User: The target is a MaoC-like domain-containing protein from Actinomycetes.

Target sequence: MTYAAAPGASTRTPEFEVNAPVPPFVRPAGLEAWNRYAAVNDEFVGIHMDDEAGQAAGYPGAIGMGNLVWGWLHCMVEDWLGDRGRLEHLECRFRVPALKGDEITCGGVVSGREVRADGTTVLELDLWAEKQTGERLTSAKGRVELSG

Starting minibinder: SLGVVAVVVDEENNRIVVLATRPSRELEERAKEISRRFGVRVTILYVQAEPDLIVFDREKSPKSPNGDNLIVFNPR

Modelled complex:
């Protein structure tokens, strides 16, 4: 007796089933990453580059950009999907900033799966970003349409 | 800006990821040119209007940062 084949076995993979993890995406936080983001976006803001500016704003020092973490979550999902689907929606909530020296781990899990009336498979994702300490910087939700 | 809200350089994967609010032929043509000239993958991801974001100060009620796309830590 073996496992029954999943419905639609020719189009299904274990990484797109409910509870499947999204492979983690890990990046260091610090001035190198933030200066690169500032340069490519032509956005130079003292709170992200200068400890005194960060301290004046009430933080321990310079802090990372929220949009950078939002971008990293998109990178993570894109790596996972490849050409097998597209990200339809990703929303996030920011709780704390990254500080210099933090290691940011983006992660996720498939939290839902459904097939729409037109046959399209849709995945719901729970996503997050955490510091090396386990403190959650960001919580997010995503929705993906699979192409096949 | 052609509806671009953020650009992320992902050096480990030799790619540039552009987050944009709407399709634009000019943006797509620029992305193709950059990719051809520099040997880097340029991926454009189209995003919807951002949801309302809840931002927490360490010990206080959330504040909305100026000019960020609903993200607390606006680089502007």
């Amino acid at each position: 007796m073996t496992y029954a084949a999943a419905p639609g076995a020719s189009t299904r993979t274990p990484e797109f089933e409910v509870n499947a993890p999204v492979p983690p995406f890990v990046r260091p936080a610090g001035l190198e990453a933030w200066n690169r983001y500032a340069a490519v976006n032509d956005e130079f803001v003292g709170i992200h580059m200068d400890d005194e500016a960060g301290q004046a704003a009430g933080y321990p020092g310079a802090i990372g950009m929220g949009n950078l973490v939002w971008g990293w979550l998109h990178c993570m999902v894109e790596d996972w999907l490849g050409d097998r689907g597209r990200l339809e929606h990703l929303e996030c909530r920011f709780r704390v900033p990254a500080l210099k020296g933090d290691e940011i781990t983006c992660g996720g899990v498939v939290s839902g799966r459904e097939v729409r009336a037109d046959g399209t498979t849709v995945l719901e994702l729970d996503l997050w970003a955490e510091k090396q300490t386990g403190e959650r910087l960001t919580s997010a939700k995503g929705r993906v349409e699979l192409s096949g | 800006s052609l509806g671009v809200v953020a650009v992320v350089v992902d050096e480990e994967n030799n790619r540039i990821v552009v987050l944009a609010t709407r399709p634009s032929r000019e943006l797509e043509e620029r992305a193709k040119e950059i990719s051809r000239r520099f040997g880097v993958r340029v991926t454009i991801l189209y995003v919807q209007a951002e949801p309302d974001l809840i931002v927490f100060d360490r010990e206080k009620s959330p504040k909305s940062p100026n000019g960020d796309n609903l993200i607390v830590f606006n680089p502007r």

Reply: All structures and binding outcomes here are predictions from modeled complexes, not measurements.

User: With the starting binder as the template, what do Ala6 to Gly, Leu45 to Ala and Ile54 to Leu do?

Reply: Predicted binding is greatly reduced. In the template, Leu45 rests against target His74, Ile54 meets target Arg93, and Ala6 only grazes the surface. The mutant cannot be placed reliably, so the cause is unclear.

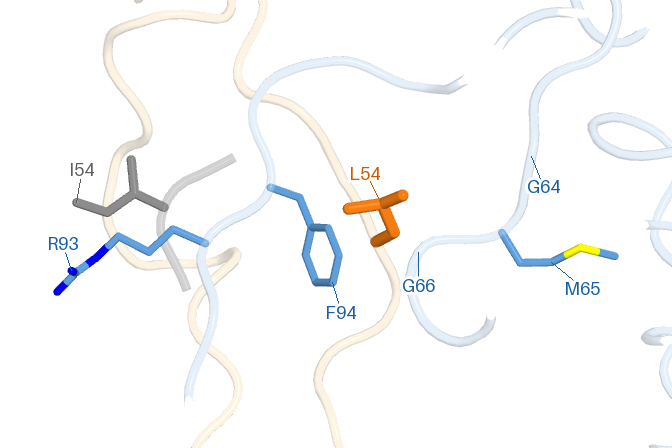
Ile54 to Leu, overlaid on the template's pose near target Arg93 and Phe94, with the old side chain gray, the new one orange and target residues blue. Only one of the repeated predictions is pictured each time, with dashes for its possible hydrogen bonds; the text follows the consensus of the predictions, so the two can differ.

User: What about Arg15 to Glu, Val47 to Lys and Phe73 to Leu?

Reply: This mutant underperforms badly in silico and has no dependable pose. Arg15 forms a salt bridge with target Asp79, which glutamate would probably repel. Lysine may also be a poor substitute for Val47 against target Trp70.

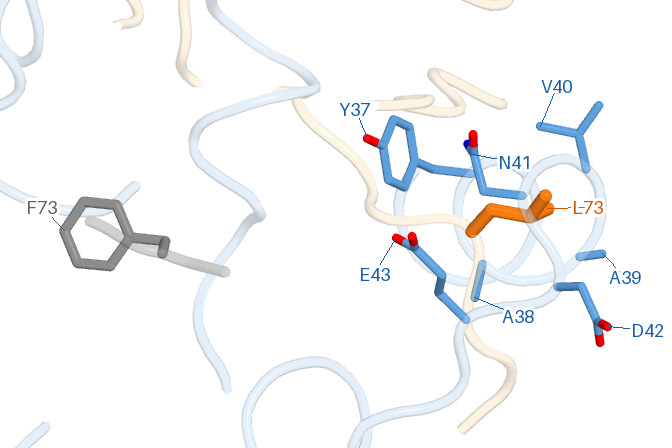
Phe73 to Leu, overlaid on the template's pose, with target Tyr37 through Glu43.

User: And Leu53 to Ile, Pro75 to Ile and Arg76 to Ile?

Reply: Predicted binding is essentially unchanged, so the template stays. None of the original residues consistently touches the target, and the new Ile75 only brushes target His48.

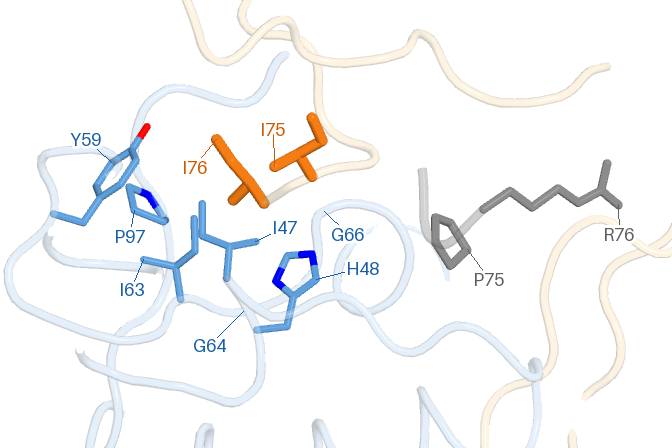
Pro75 to Ile and Arg76 to Ile in the mutant's pose, with target His48 and Tyr59.

User: What follows from Val7 to Ile, Glu50 to Asp and Phe56 to Tyr?

Reply: The mutant roughly matches the template in silico and is not kept. Like valine, Ile7 lies against target Val40 and hydrogen-bonds through its backbone to target Asn41. Binder position 56 loses contact with target Arg95, at no evident cost.

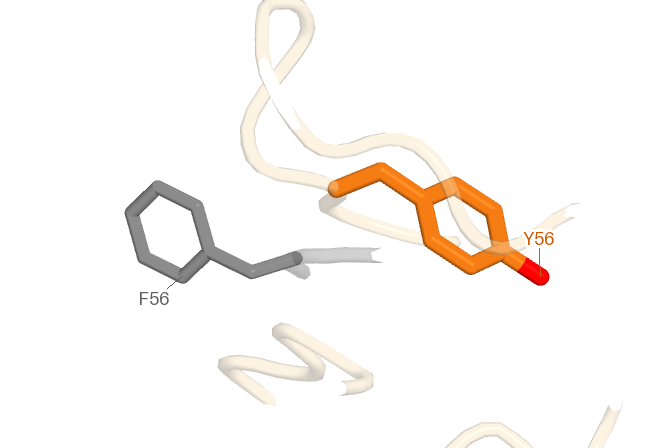
Phe56 to Tyr in the mutant's pose, with no target residue close enough to draw.

User: How do Asn14 to Pro, Arg58 to Asp and Leu70 to Arg fare?

Reply: Predicted binding is improved, and this mutant becomes the template. The binder moves and Asp58 lightly touches target Arg95, but Pro14 and Arg70 make no lasting contact. The contacts do not explain the gain.

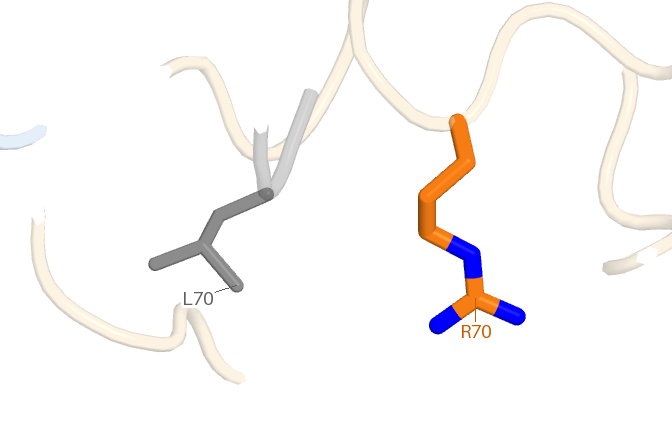
Leu70 to Arg in the mutant's pose, with no target residue close enough to draw.

User: What about Glu11 to Tyr, Asp58 to Ile and Pro75 to His?

Reply: Predicted binding is sharply reduced. Tyr11 still leans on target Arg36 but, being uncharged, loses glutamate's salt bridge to it. That may be the main cost, since the other two positions give up only faint contacts.

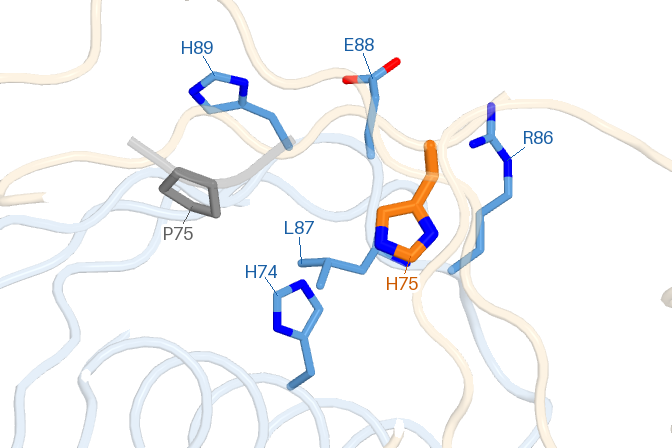
Pro75 to His in the mutant's pose, with target His74 and Arg86 through His89.

User: And Val47 to Gln, Asp57 to Tyr and Pro75 to Leu?

Reply: This mutant underperforms in silico. Gln47 adds hydrogen bonds to target His74 and the backbone of target Leu90, while Tyr57 trades a salt bridge with target Arg95 for a hydrogen bond and packing. The lost charge pair, or burial of a polar glutamine, may outweigh the additions.

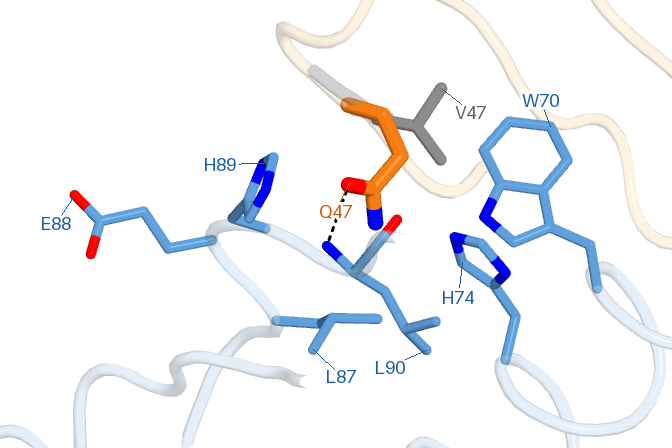
Val47 to Gln with target Trp70, His74, His89 and Leu90.

User: What do Val8 to Gly, Phe56 to Val and Asp58 to Thr do?

Reply: They greatly reduce predicted binding, and the binder's placement becomes uncertain. Val8 sits in the first strand against target Leu68. Glycine removes that hydrophobic side chain and may loosen the strand.

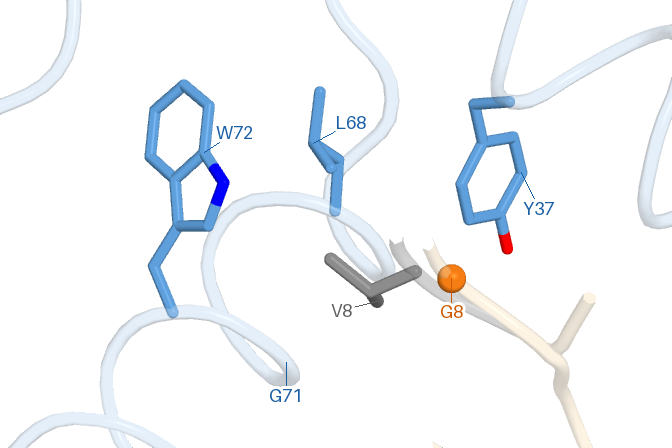
Val8 to Gly with target Tyr37, Leu68, Gly71 and Trp72.

User: How about Glu12 to Ala, Asp57 to Ser and Pro62 to Leu?

Reply: Predicted binding is reduced. Glu12's salt bridge to target Arg27 and Asp57's to target Arg95 disappear, as does binder Asn13's hydrogen bond to target Asp79. Leu62's new contact with target Tyr59 apparently cannot compensate.

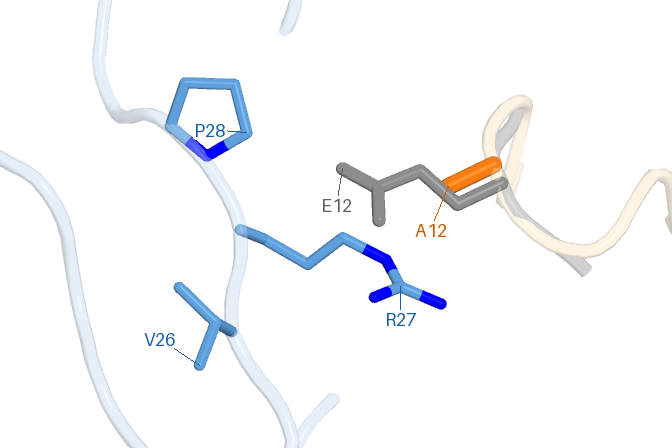
Glu12 to Ala with target Val26, Arg27 and Pro28.

User: And Arg15 to Met, Glu50 to Asp and Val55 to Phe?

Reply: The mutant underperforms the template in silico. Methionine cannot keep Arg15's salt bridge to target Asp79 and only skims target Cys75. Phe55 also loses valine's contact with target Arg93, so either change could contribute.

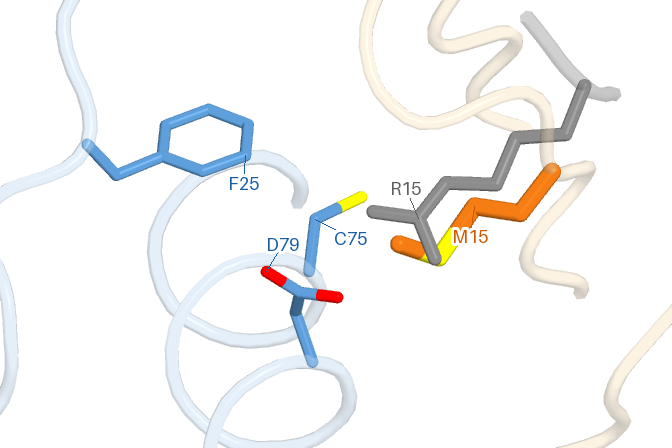
Arg15 to Met with target Phe25, Cys75 and Asp79.

User: What happens with Val8 to Lys, Asp57 to Ala and Glu59 to Asp?

Reply: Predicted binding is much reduced, and no reliable pose emerges. Lysine would put a charge where Val8 meets target Leu68, and alanine cannot reproduce Asp57's salt bridge to target Arg95. Both are plausible causes.

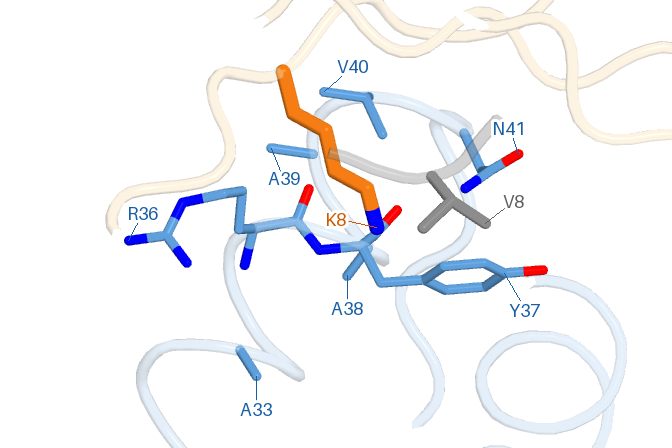
Val8 to Lys, overlaid on the template's pose, with target Arg36, Tyr37 and Val40.

User: What about Ala6 to Tyr, Glu12 to Tyr and Ile71 to Thr?

Reply: This combination underperforms in silico. Tyr6 gains contact with target Tyr37, Asn67 and Trp70, but Tyr12 loses the salt bridge to target Arg27, and binder Asn13 again releases target Asp79. Together with the Ala12 mutant, this suggests that position 12 benefits from a negative charge.

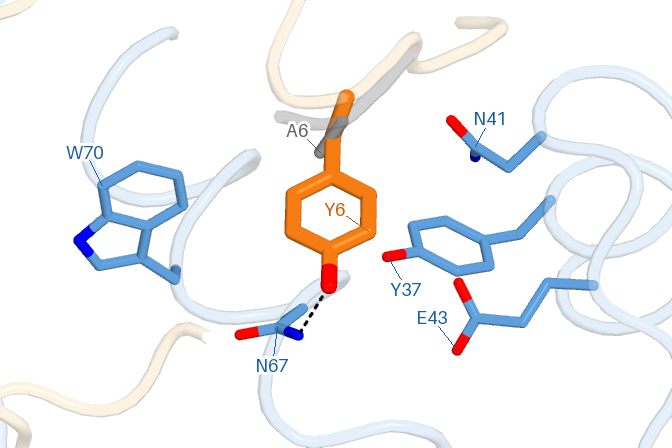
Ala6 to Tyr with target Tyr37, Asn67 and Trp70.

User: And Asp10 to Tyr, Asn13 to Asp and Val55 to Lys?

Reply: Predicted binding is severely reduced, with no trustworthy pose. Each mutation could hurt: tyrosine removes Asp10's charge pairing with target Arg27, Asp13 would face the acidic target Asp79, and Lys55 would face the basic target Arg93.

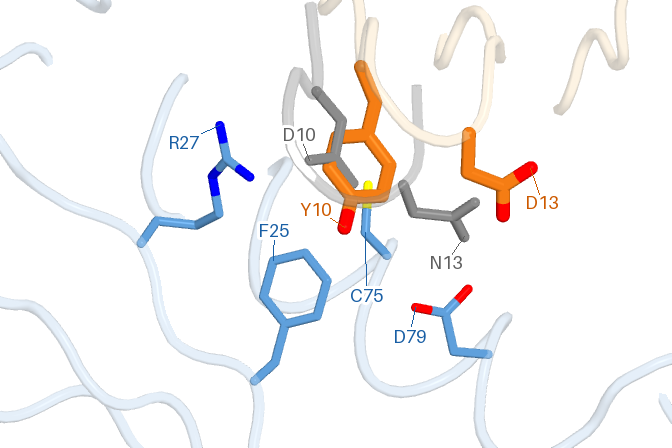
Asp10 to Tyr and Asn13 to Asp with target Phe25, Arg27, Cys75 and Asp79.

User: How do Leu19 to Ile, Leu45 to Pro and Asp58 to Arg fare?

Reply: Predicted binding is about unchanged, and the template stays. Ile19 keeps the contacts with target Trp70 and His74, and Pro45 those with target His74 and Glu78. Position 58 loses only a glancing touch.

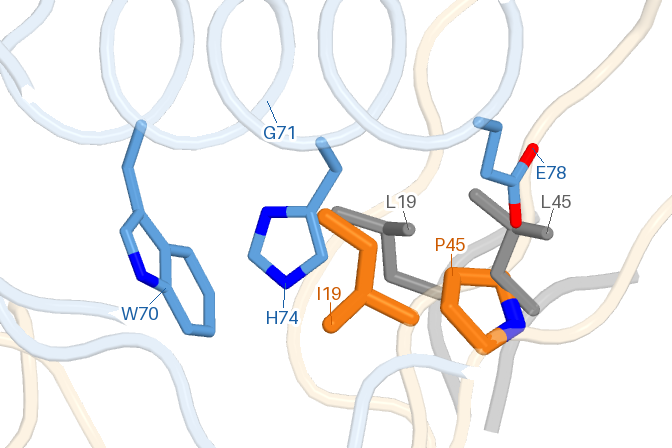
Leu19 to Ile and Leu45 to Pro with target Trp70, His74 and Glu78.

User: What about Val7 to Ile, Glu12 to Asp and Asp58 to Arg?

Reply: The mutant is about level with the template in silico and is not adopted. Ile7 again preserves valine's contacts. Asp12 retains the salt bridge to target Arg27, suggesting that either acid serves there.

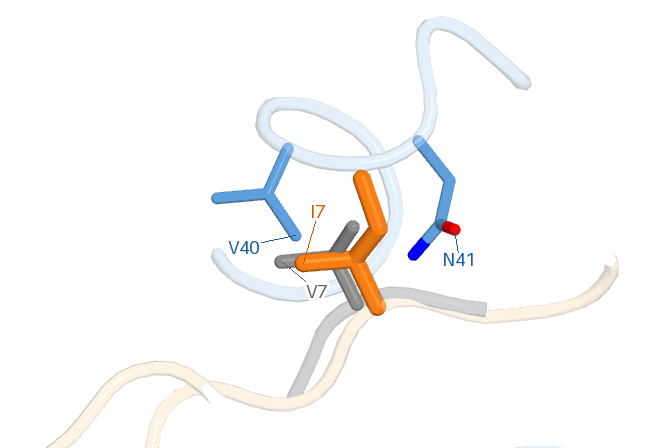
Val7 to Ile with target Val40 and Asn41.

User: And Leu45 to Ala, Ile54 to Asp and Asp58 to Arg?

Reply: This mutant outperforms the template in silico and replaces it. Ala45 still touches target His74 but leaves Glu78, while Asp54 and Arg58 have no consistent partner. As the binder resettles, its Ala6 meets target Asn67 and its Val8 meets target Tyr37, although some contacts with target Trp70 and His74 vanish. The repositioning may help, but no single mutation can take credit, especially as Ala45 also appears in the first mutant, which fares badly.

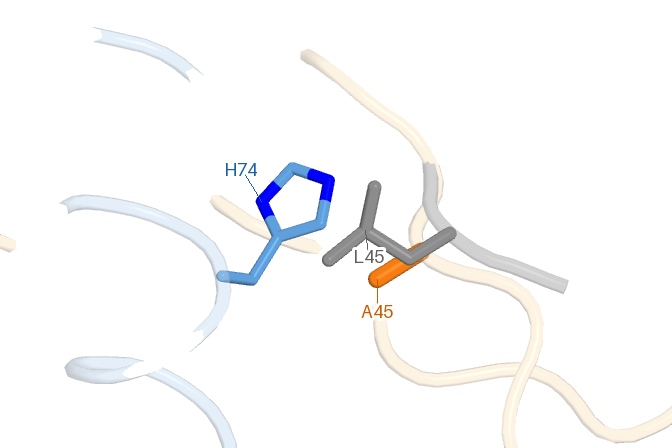
Leu45 to Ala in the mutant's pose, with target His74.

User: What do Gln48 to Ile, Asp54 to Ile and Asn74 to Asp do?

Reply: Predicted binding is greatly improved, making this the new template. Position 48 gives up glutamine's contacts, including hydrogen bonds to the backbone of target Leu90 and Cys92. Ile54 instead nestles against target Asn67, Trp70 and Phe94 and pairs backbones with target Cys92, while binder Asp52 does so with target Phe94. Binder Asp74 has no regular contact.

A hydrophobic, strand-favoring isoleucine plausibly suits this aromatic patch better than aspartate. Yet earlier templates carry Ile54 without these contacts, so the accompanying mutations probably matter too.

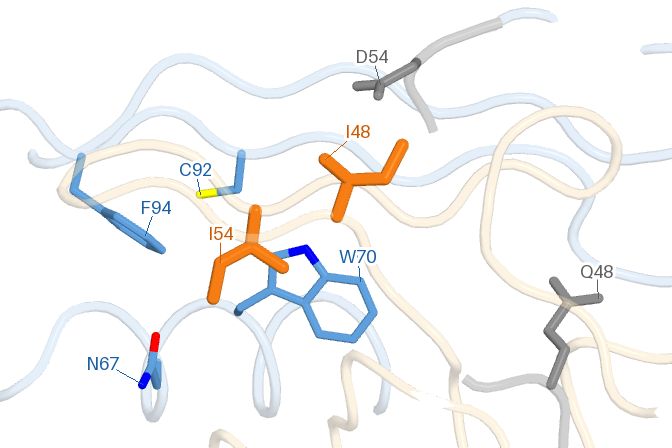
Asp54 to Ile and Gln48 to Ile in the mutant's pose, with target Asn67, Trp70, Cys92 and Phe94.

User: Which design is best overall?

Reply: That last mutant, which far outperforms the start in silico. It carries Asn14 to Pro, Leu45 to Ala, Gln48 to Ile, Leu70 to Arg and Asn74 to Asp, with Ile54 and Arg58 restored.

Final sequence: SLGVVAVVVDEENPRIVVLATRPSRELEERAKEISRRFGVRVTIAYVIAEPDLIVFDREKSPKSPNGDNRIVFDPR

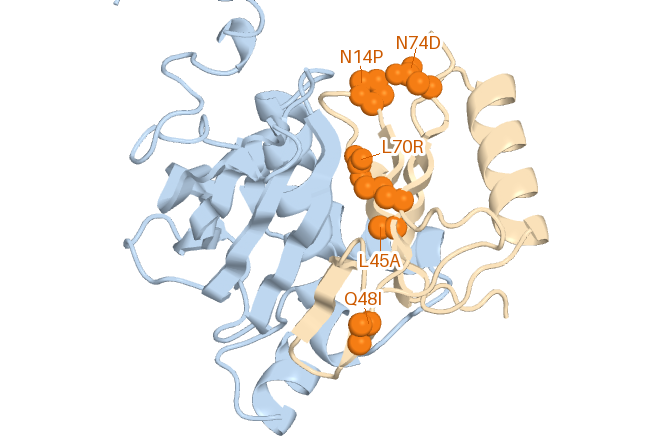
The final complex, with the target pale blue, the binder pale orange and side chains that differ from the start as orange spheres.

User: What does this target want from a binder?

Reply: The predictions favor a binder strand paired with the target's backbone from Glu88 to Phe94, with hydrophobic binder Ile54 and Phe56 against target Trp70. They also favor nonpolar residues in the first strand: valine or isoleucine at 7 against target Val40, and valine at 8 against target Leu68.

Around these, they favor complementary charges. Acids at binder positions 10 and 12 meet target Arg27, and those at 11, 52 and 57 meet target Arg36, Arg93 and Arg143, respectively. Binder Arg15, Arg41 and Arg70 pair with target Glu78, while Arg15 and neutral Asn13 engage target Asp79.

Because the mutations come in groups, individual preferences are inferences. Still, the predictions argue against glycine or lysine at binder position 8, an acid at 13, and removing the charges at 10, 11, 12, 15 or 57.